# Reshaping a minibinder for a Phd/YefM antitoxin

The target is a Phd/YefM family antitoxin from a type II toxin-antitoxin system in Marivivens. The site is its extended N-terminal segment, which pairs with the fifth strand of an 82-residue minibinder.

Target sequence: MHLDPLPQFKKVSLTTFRTRANAYVEWVDRMGTHVWITKHRRLVAGVVPFYQLRAMERLMGKDITDHERDIDAKRRRVMWAAYDHKIEMMMREQELRTRKK

Starting binder: SLRFTVTAELDGFRLRLPVIVDFVNGIVTVTVDGVSVSVDSGDEIIFRFRVTDPDFIVLIVVIVDPNGNVRIRTEIRRKPHQ

This is the structural model for those sequences.
């Protein structure tokens, strides 16, 4: 039997995150894992490493809609070329949705 | 240290593994069947361990809160179509 540890992550309230945001962001970057944020005991957001956000963007480009058969390669090249600028903004605006954790 | 035995069963799959949670010098260490992971204490921490199996997707989840309470869950399901 083979066990592999997966990245561990933390769950924190929005109030706690706001007070210690720098520490949590540094931890996420250093450990390569996640912080889950709750508001009123409900999971509302996550902080993820930057490289995982880029990976999610690639998956969403393939699986964003059930009708996504019509891939606009030109649009994708524009998105990829703008990585240094756009990804910081996308981390604020985009919720991470996974089919399972 | 806190010691638990994790058991789970589905469709002929059986799992029985020791779980140990240690709190030493502000560090939480979770050991599942000899495999250890350590994280600084002070927050609720979710540890995850994947058990490799050809027929099942198996995940052991150990949740340690800031007060030292431990919850353990096992998630097992059959892998979809071969």
């Amino acid at each position: 039997m083979h066990l592999d540890p997966l990245p561990q992550f933390k769950k924190v309230s929005l109030t706690t995150f706001r007070t210690r945001a720098n520490a949590y962001v540094e931890w996420v970057d250093r450990m390569g894992t996640h912080v889950w944020i709750t508001k009123h005991r409900r999971l509302v957001a996550g902080v993820v490493p930057f490289y995982q956000l880029r990976a999610m963007e690639r998956l969403m480009g393939k699986d964003i809609t059930d009708h996504e058969r019509d891939i606009d390669a030109k649009r994708r090249r524009v998105m990829w070329a703008a990585y240094d600028h756009k990804i910081e903004m996308m981390m604020r605006e985009q919720e991470l949705r996974t089919r399972k954790k | 240290s806190l010691r638990f035995t994790v058991t789970a069963e589905l469709d002929g799959f059986r799992l029985r593994l020791p779980v140990i949670v240690d709190f030493v010098n502000g560090i939480v260490t979770v050991t599942v069947d000899g495999v250890s992971v350590s994280v600084d204490s002070g927050d609720e921490i979710i540890f995850r361990f994947r058990v490799t199996d050809p027929d099942f997707i198996v995940l052991i989840v150990v949740i340690v809160d800031p007060n030292g309470n431990v919850r353990i869950r096992t998630e097992i399901r059959r892998k979809p179509h071969q």

All structures and outcomes here are computed, not measured. Each round alters the best design so far, and changes carry forward only if the result ranks better. Residues belong to the binder unless marked as the target's.

## What do leucine 17 to phenylalanine, aspartate 43 to tyrosine and arginine 77 to glutamine do?

The design ranks far worse, and the model cannot place it reliably. Leu17 originally touches target Met1 and Leu3, while Arg77 has no regular partner. Asp43 forms salt bridges with target Lys10 and Arg20 and a hydrogen bond with target Tyr24. Losing that charge may hurt, but this round cannot single it out.

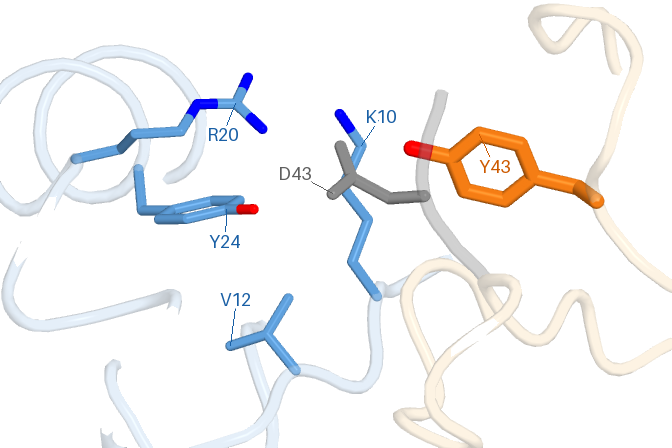
Aspartate 43 to tyrosine, overlaid on the earlier pose, with the old side chain gray, the new one orange, and target Lys10, Val12, Arg20 and Tyr24 blue. Each close-up shows one of several predicted models, with close polar atoms joined by dashes; only those that persist from model to model count as bonds in the text.

## How does phenylalanine 49 to valine fare?

It is a predicted loss. Phe49 rests against target Pro5, and the variant has no dependable pose. Aromatic rings suit proline's flat face, and valine is probably too small to cover it.

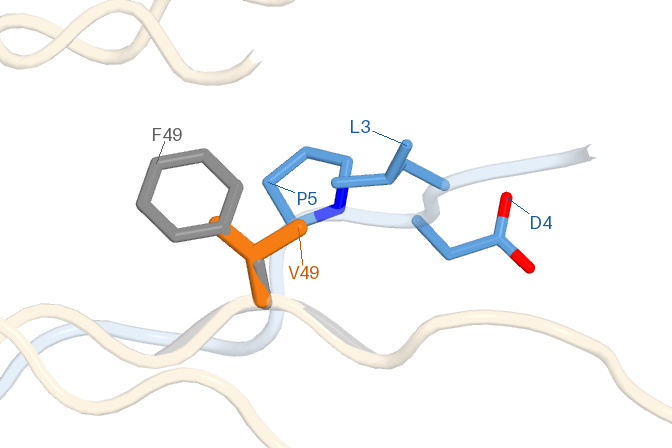
Phenylalanine 49 to valine on the earlier pose, with target Leu3, Asp4 and Pro5.

## What about phenylalanine 47 to lysine?

By the model, this design is less likely to bind. Phe47 only grazes target Gln8, which hardly explains why the placement becomes uncertain. The ring may support the binder's own fold.

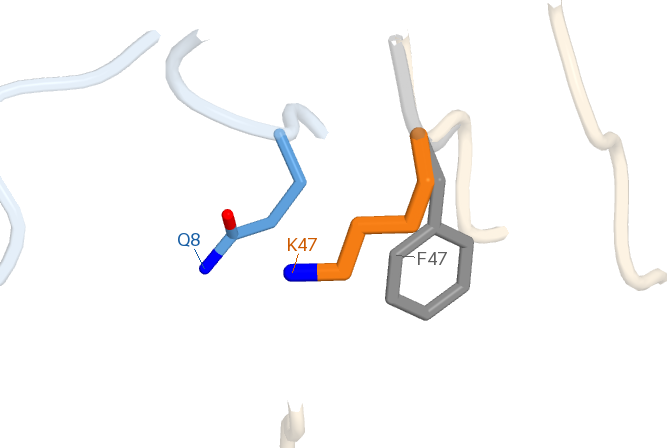
Phenylalanine 47 to lysine on the earlier pose, beside target Gln8.

## What happens with arginine 48 to tyrosine?

It ranks about the same, so arginine stays. Tyrosine keeps the backbone hydrogen bond to target Leu6 and still lies against target Leu6 and Phe9. Arginine's hydrogen bond to the target's Pro7 backbone disappears, suggesting it is dispensable.

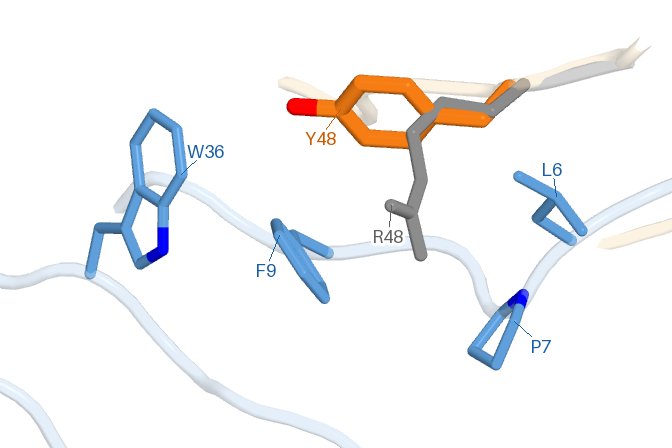
Arginine 48 to tyrosine on the new pose, with target Leu6, Pro7, Phe9 and Trp36.

## What does arginine 50 to lysine do?

It brings a predicted gain and becomes the best design so far. Lysine keeps the backbone bond to target Asp4 and the contact with target Leu6, but the salt bridge to that aspartate goes and the binder shifts. These contacts do not explain the gain.

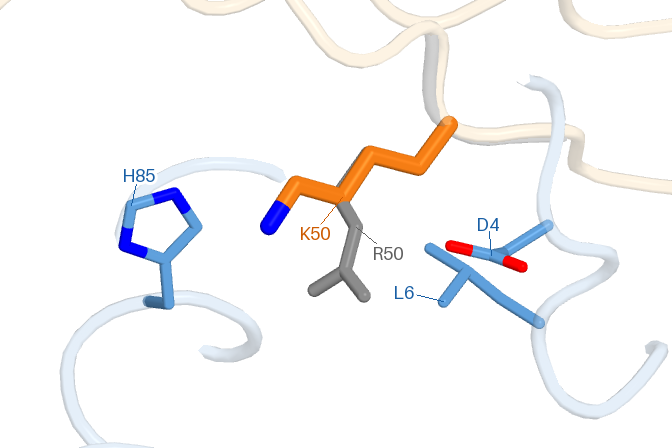
Arginine 50 to lysine on the new pose, with target Asp4, Leu6 and His85.

## How do threonine 7 to tyrosine, aspartate 43 to valine and isoleucine 46 to phenylalanine fare?

They give a large predicted loss, with no trustworthy pose. Beforehand, Thr7 brushes target Arg99, Ile46 meets target Phe9 and Trp36, and Asp43 bonds with target Lys10 and Tyr24. Removing the aspartate is again a suspect, though again not the only one.

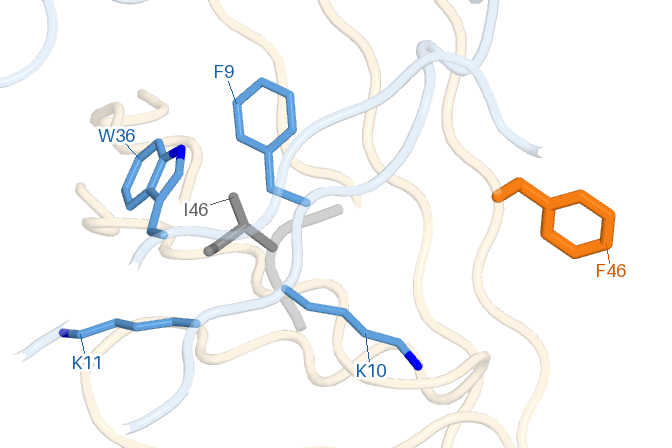
Isoleucine 46 to phenylalanine on the earlier pose, with target Phe9, Lys10, Lys11 and Trp36.

## What about aspartate 33 to tryptophan, valine 37 to asparagine and phenylalanine 49 to arginine?

This design ranks far worse, and its placement is uncertain. Asp33 only skims target Leu3, but Val37 and Phe49 both cover target Pro5. Polar replacements plausibly suit that nonpolar ring poorly, although the effects cannot be separated.

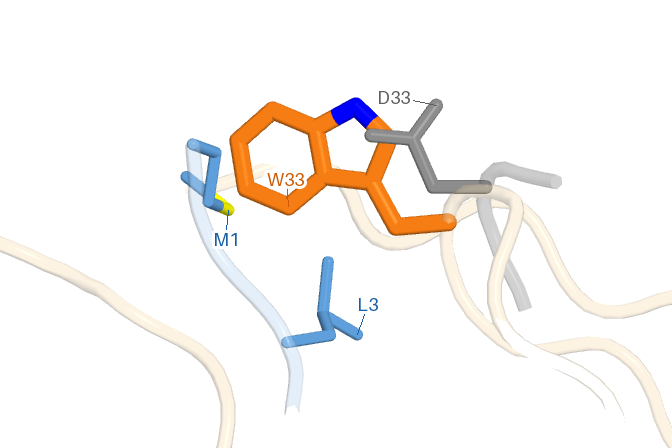
Aspartate 33 to tryptophan on the earlier pose, with target Met1 and Leu3.

## What follows from glutamate 44 to arginine?

The result is a predicted loss. Glu44 holds target Lys11 through a backbone hydrogen bond and a salt bridge. Arginine loses both, perhaps because like charges repel. The binder shifts, pairing Asp43 with target Arg20 but pulling Leu17 off target Leu3.

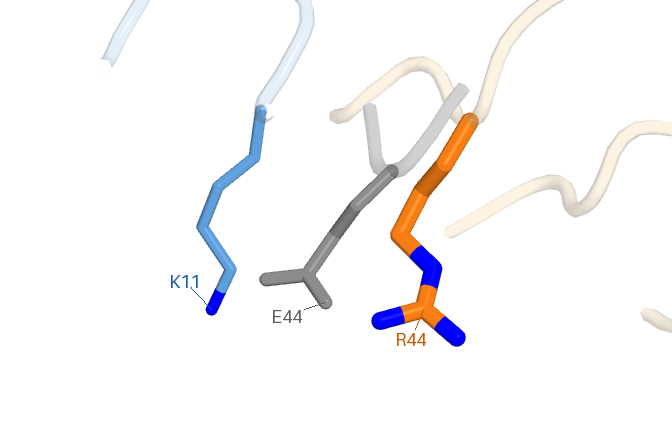
Glutamate 44 to arginine, beside target Lys11.

## How does isoleucine 45 to serine fare?

The model finds it far less likely to bind and offers no reliable pose. Ile45 makes only glancing contact with target Gln8 and Phe9, too little to explain this. Isoleucine favors strands, so serine may unsettle this one.

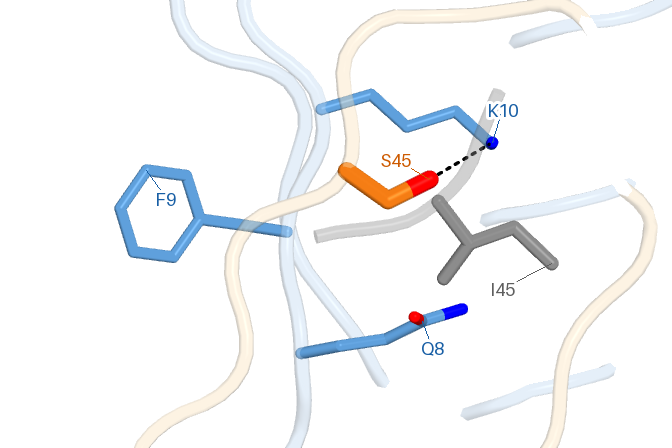
Isoleucine 45 to serine, with target Gln8, Phe9 and Lys10.

## What does arginine 48 to aspartate do?

It ranks worse. In a shifted pose, aspartate keeps its hold on target Leu6 but loses target Phe9 and Pro7. Since tyrosine manages without the proline bond, the lost phenylalanine contact is the likelier cause.

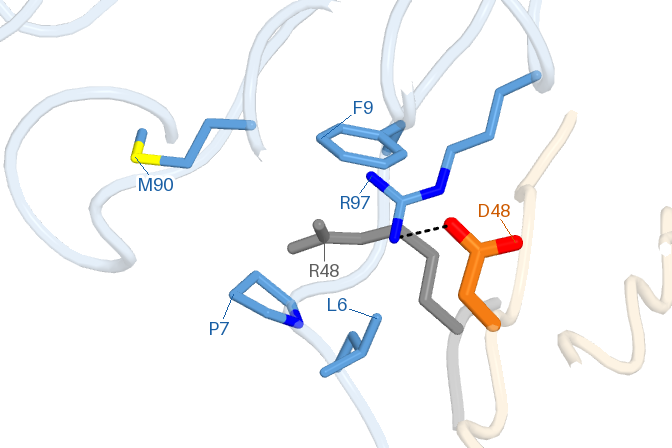
Arginine 48 to aspartate, with target Leu6, Pro7, Phe9, Met90 and Arg97.

## What about phenylalanine 47 to tryptophan?

This round gives a predicted loss. Phe47 now sits against target Gln8, whereas tryptophan only grazes it and the binder moves. The larger ring may fit the space less well.

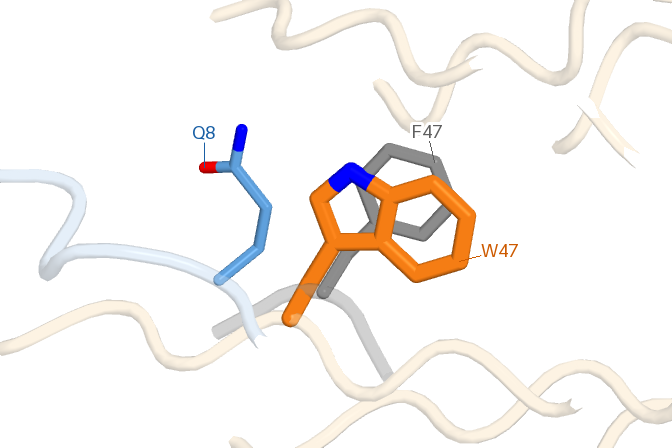
Phenylalanine 47 to tryptophan, beside target Gln8.

## What happens with leucine 15 to lysine, phenylalanine 47 to tyrosine and lysine 50 to isoleucine?

Together they rank worse. Position 15 still touches target Met1, and Ile50 keeps its backbone bond to target Asp4 while leaning against it. However, Tyr47 loosens from target Gln8, and Leu17 leaves target Met1 as the pose shifts. No single change can be blamed.

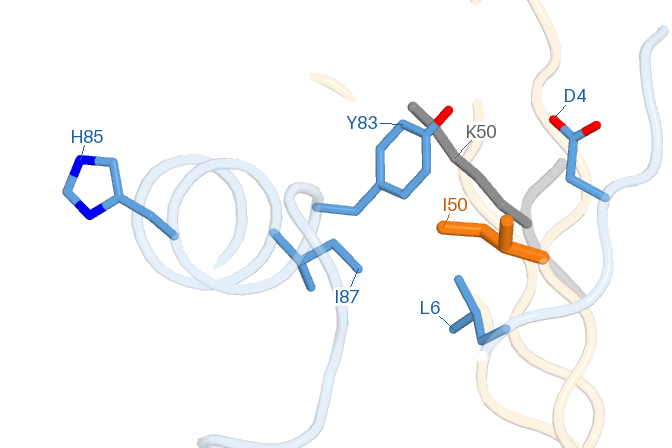
Lysine 50 to isoleucine, with target Asp4, Leu6, Tyr83, His85 and Ile87.

## How does glutamate 75 to asparagine fare?

It ranks better and carries forward. Neither side chain contacts the target consistently, so any effect is probably indirect. The binder shifts, settling Ile45 against target Gln8.

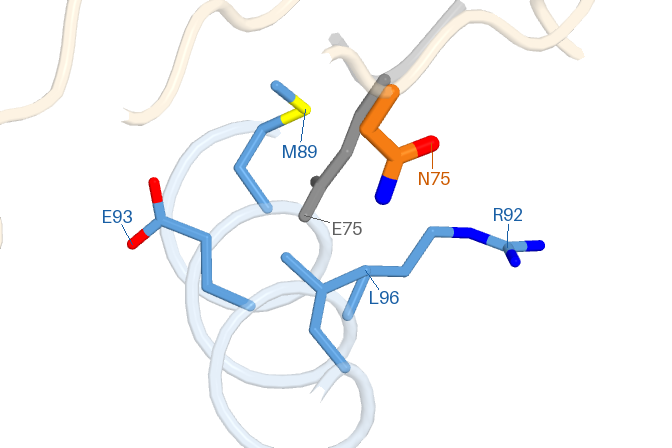
Glutamate 75 to asparagine, with target Met89, Arg92, Glu93 and Leu96.

## What does lysine 50 to arginine do?

The ranking is essentially unchanged, so lysine stays. Both residues bond to the target's Asp4 backbone and touch its Leu6, with no salt bridge. Lysine's earlier advantage seems to depend on context.

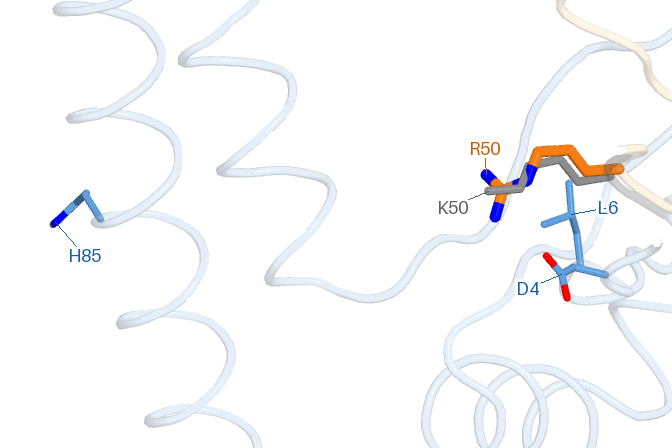
Lysine 50 to arginine, with target Asp4, Leu6 and His85.

## What about isoleucine 63 to glutamine?

By the model, binding becomes less likely. Neither residue has a lasting target contact, yet Leu15 and Leu17 leave target Met1, and Val32 leaves target Leu3. A polar side chain here may disturb the fold that positions them.

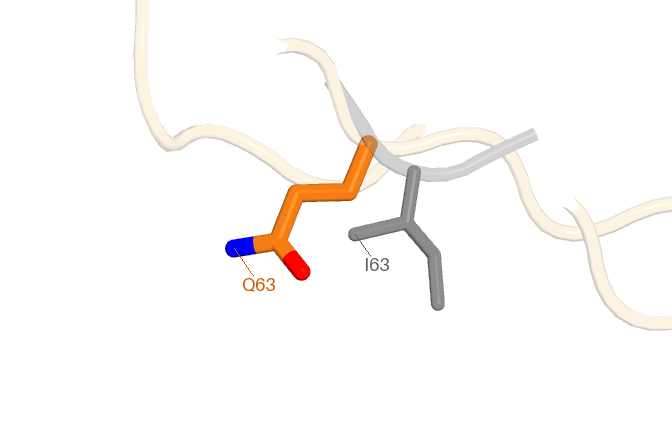
Isoleucine 63 to glutamine on the new pose, with no target residue near enough to draw.

## How do glutamate 44 to leucine, leucine 59 to phenylalanine and valine 61 to alanine fare?

They amount to a predicted loss. Leu44 keeps the backbone bond to target Lys11, Phe59 makes fuller contact with target Leu6, and position 61 still has no regular partner. The binder shifts, parting Leu17 from target Met1 and Val51 from target Leu3. That may be the cost, but its source is unclear.

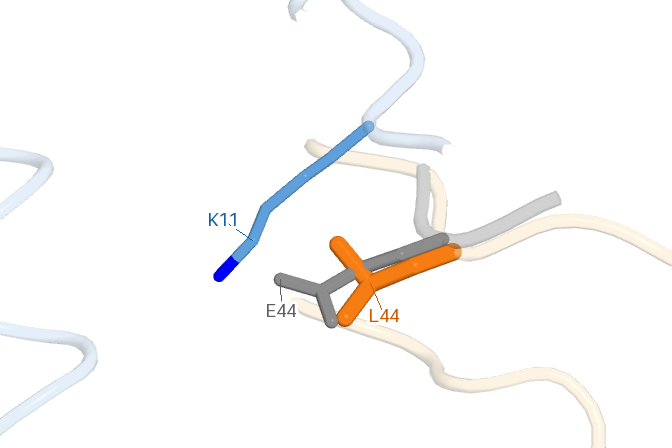
Glutamate 44 to leucine on the new pose, beside target Lys11.

## What follows from arginine 48 to alanine?

The design ranks far worse. Alanine retains target Leu6 but loses target Phe9 and Pro7. As the pose moves, Ile45 also leaves target Gln8, and Ile46 leaves target Trp36. A large side chain here appears to steady its neighbors too.

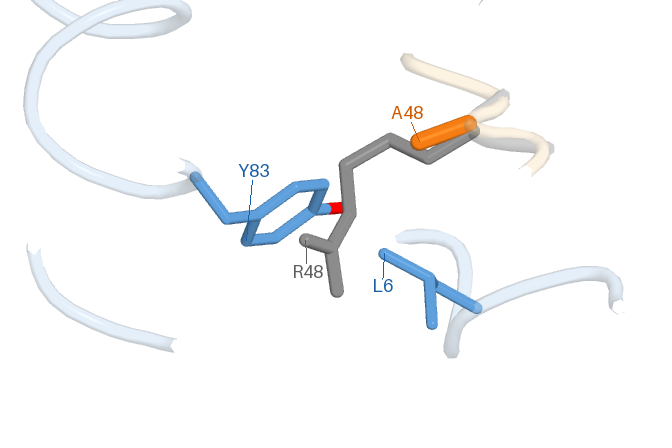
Arginine 48 to alanine on the new pose, with target Leu6 and Tyr83.

## What do valine 39 to aspartate, isoleucine 46 to phenylalanine and lysine 50 to arginine do?

They give a predicted gain, and all are kept. Where Val39 simply touches target Gln8, Asp39 hydrogen-bonds to it and forms a salt bridge with target Lys10. Phe46 and Arg50 keep their predecessors' partners. Nearby, Ser38 gains a backbone hydrogen bond to target Gln8, Val37 loses touch with that residue, and Ile45 reaches target Lys10. The new polar contacts are a plausible explanation, but no variant isolates them.

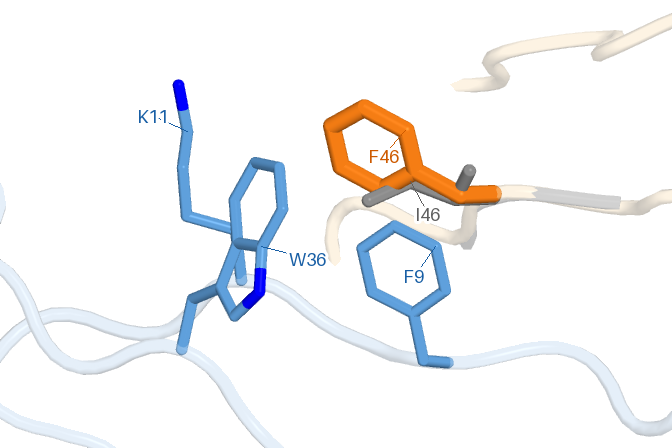
Isoleucine 46 to phenylalanine, with target Phe9, Lys11 and Trp36.

## The resulting design

The best design overall ranks far better than the start, and its predicted interface is confident. It carries valine 39 to aspartate, isoleucine 46 to phenylalanine and glutamate 75 to asparagine, with position 50 back at arginine.

Final binder: SLRFTVTAELDGFRLRLPVIVDFVNGIVTVTVDGVSVSDDSGDEIFFRFRVTDPDFIVLIVVIVDPNGNVRIRTNIRRKPHQ

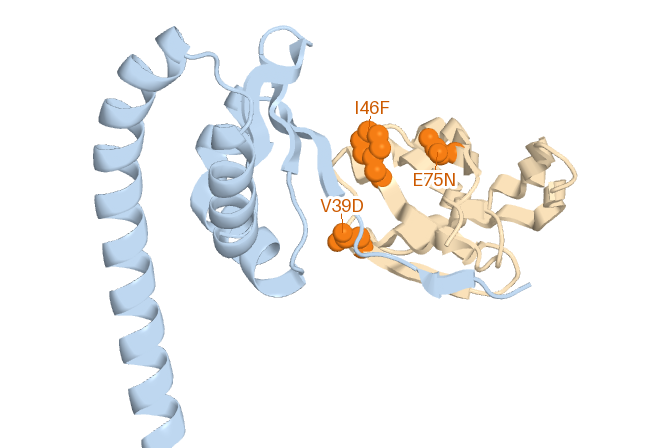
The final complex, with the target pale blue, the binder pale orange and side chains that differ from the start as orange spheres.

## What this target wants

The predictions favor backbone pairing between binder positions 44 to 52 and the target's stretch from His2 to Lys11. Along it, they favor a hydrophobic residue at 46 against target Phe9 and Trp36, a long or aromatic one at 48 reaching target Phe9, and phenylalanine at 49 over target Pro5. Lysine or arginine serves at 50. Nonpolar Leu15, Leu17, Val32 and Val51 cover target Met1 and Leu3.

Near target Lys10 and Lys11, the favored design is acidic at 39, 43 and 44, although only position 44 is tested alone. The predictions argue against a positive charge at 44, short side chains at 48 or 49, and replacing Phe47. They also disfavor polar substitutes for Ile45 and Ile63, even where direct contact with the target is light or absent.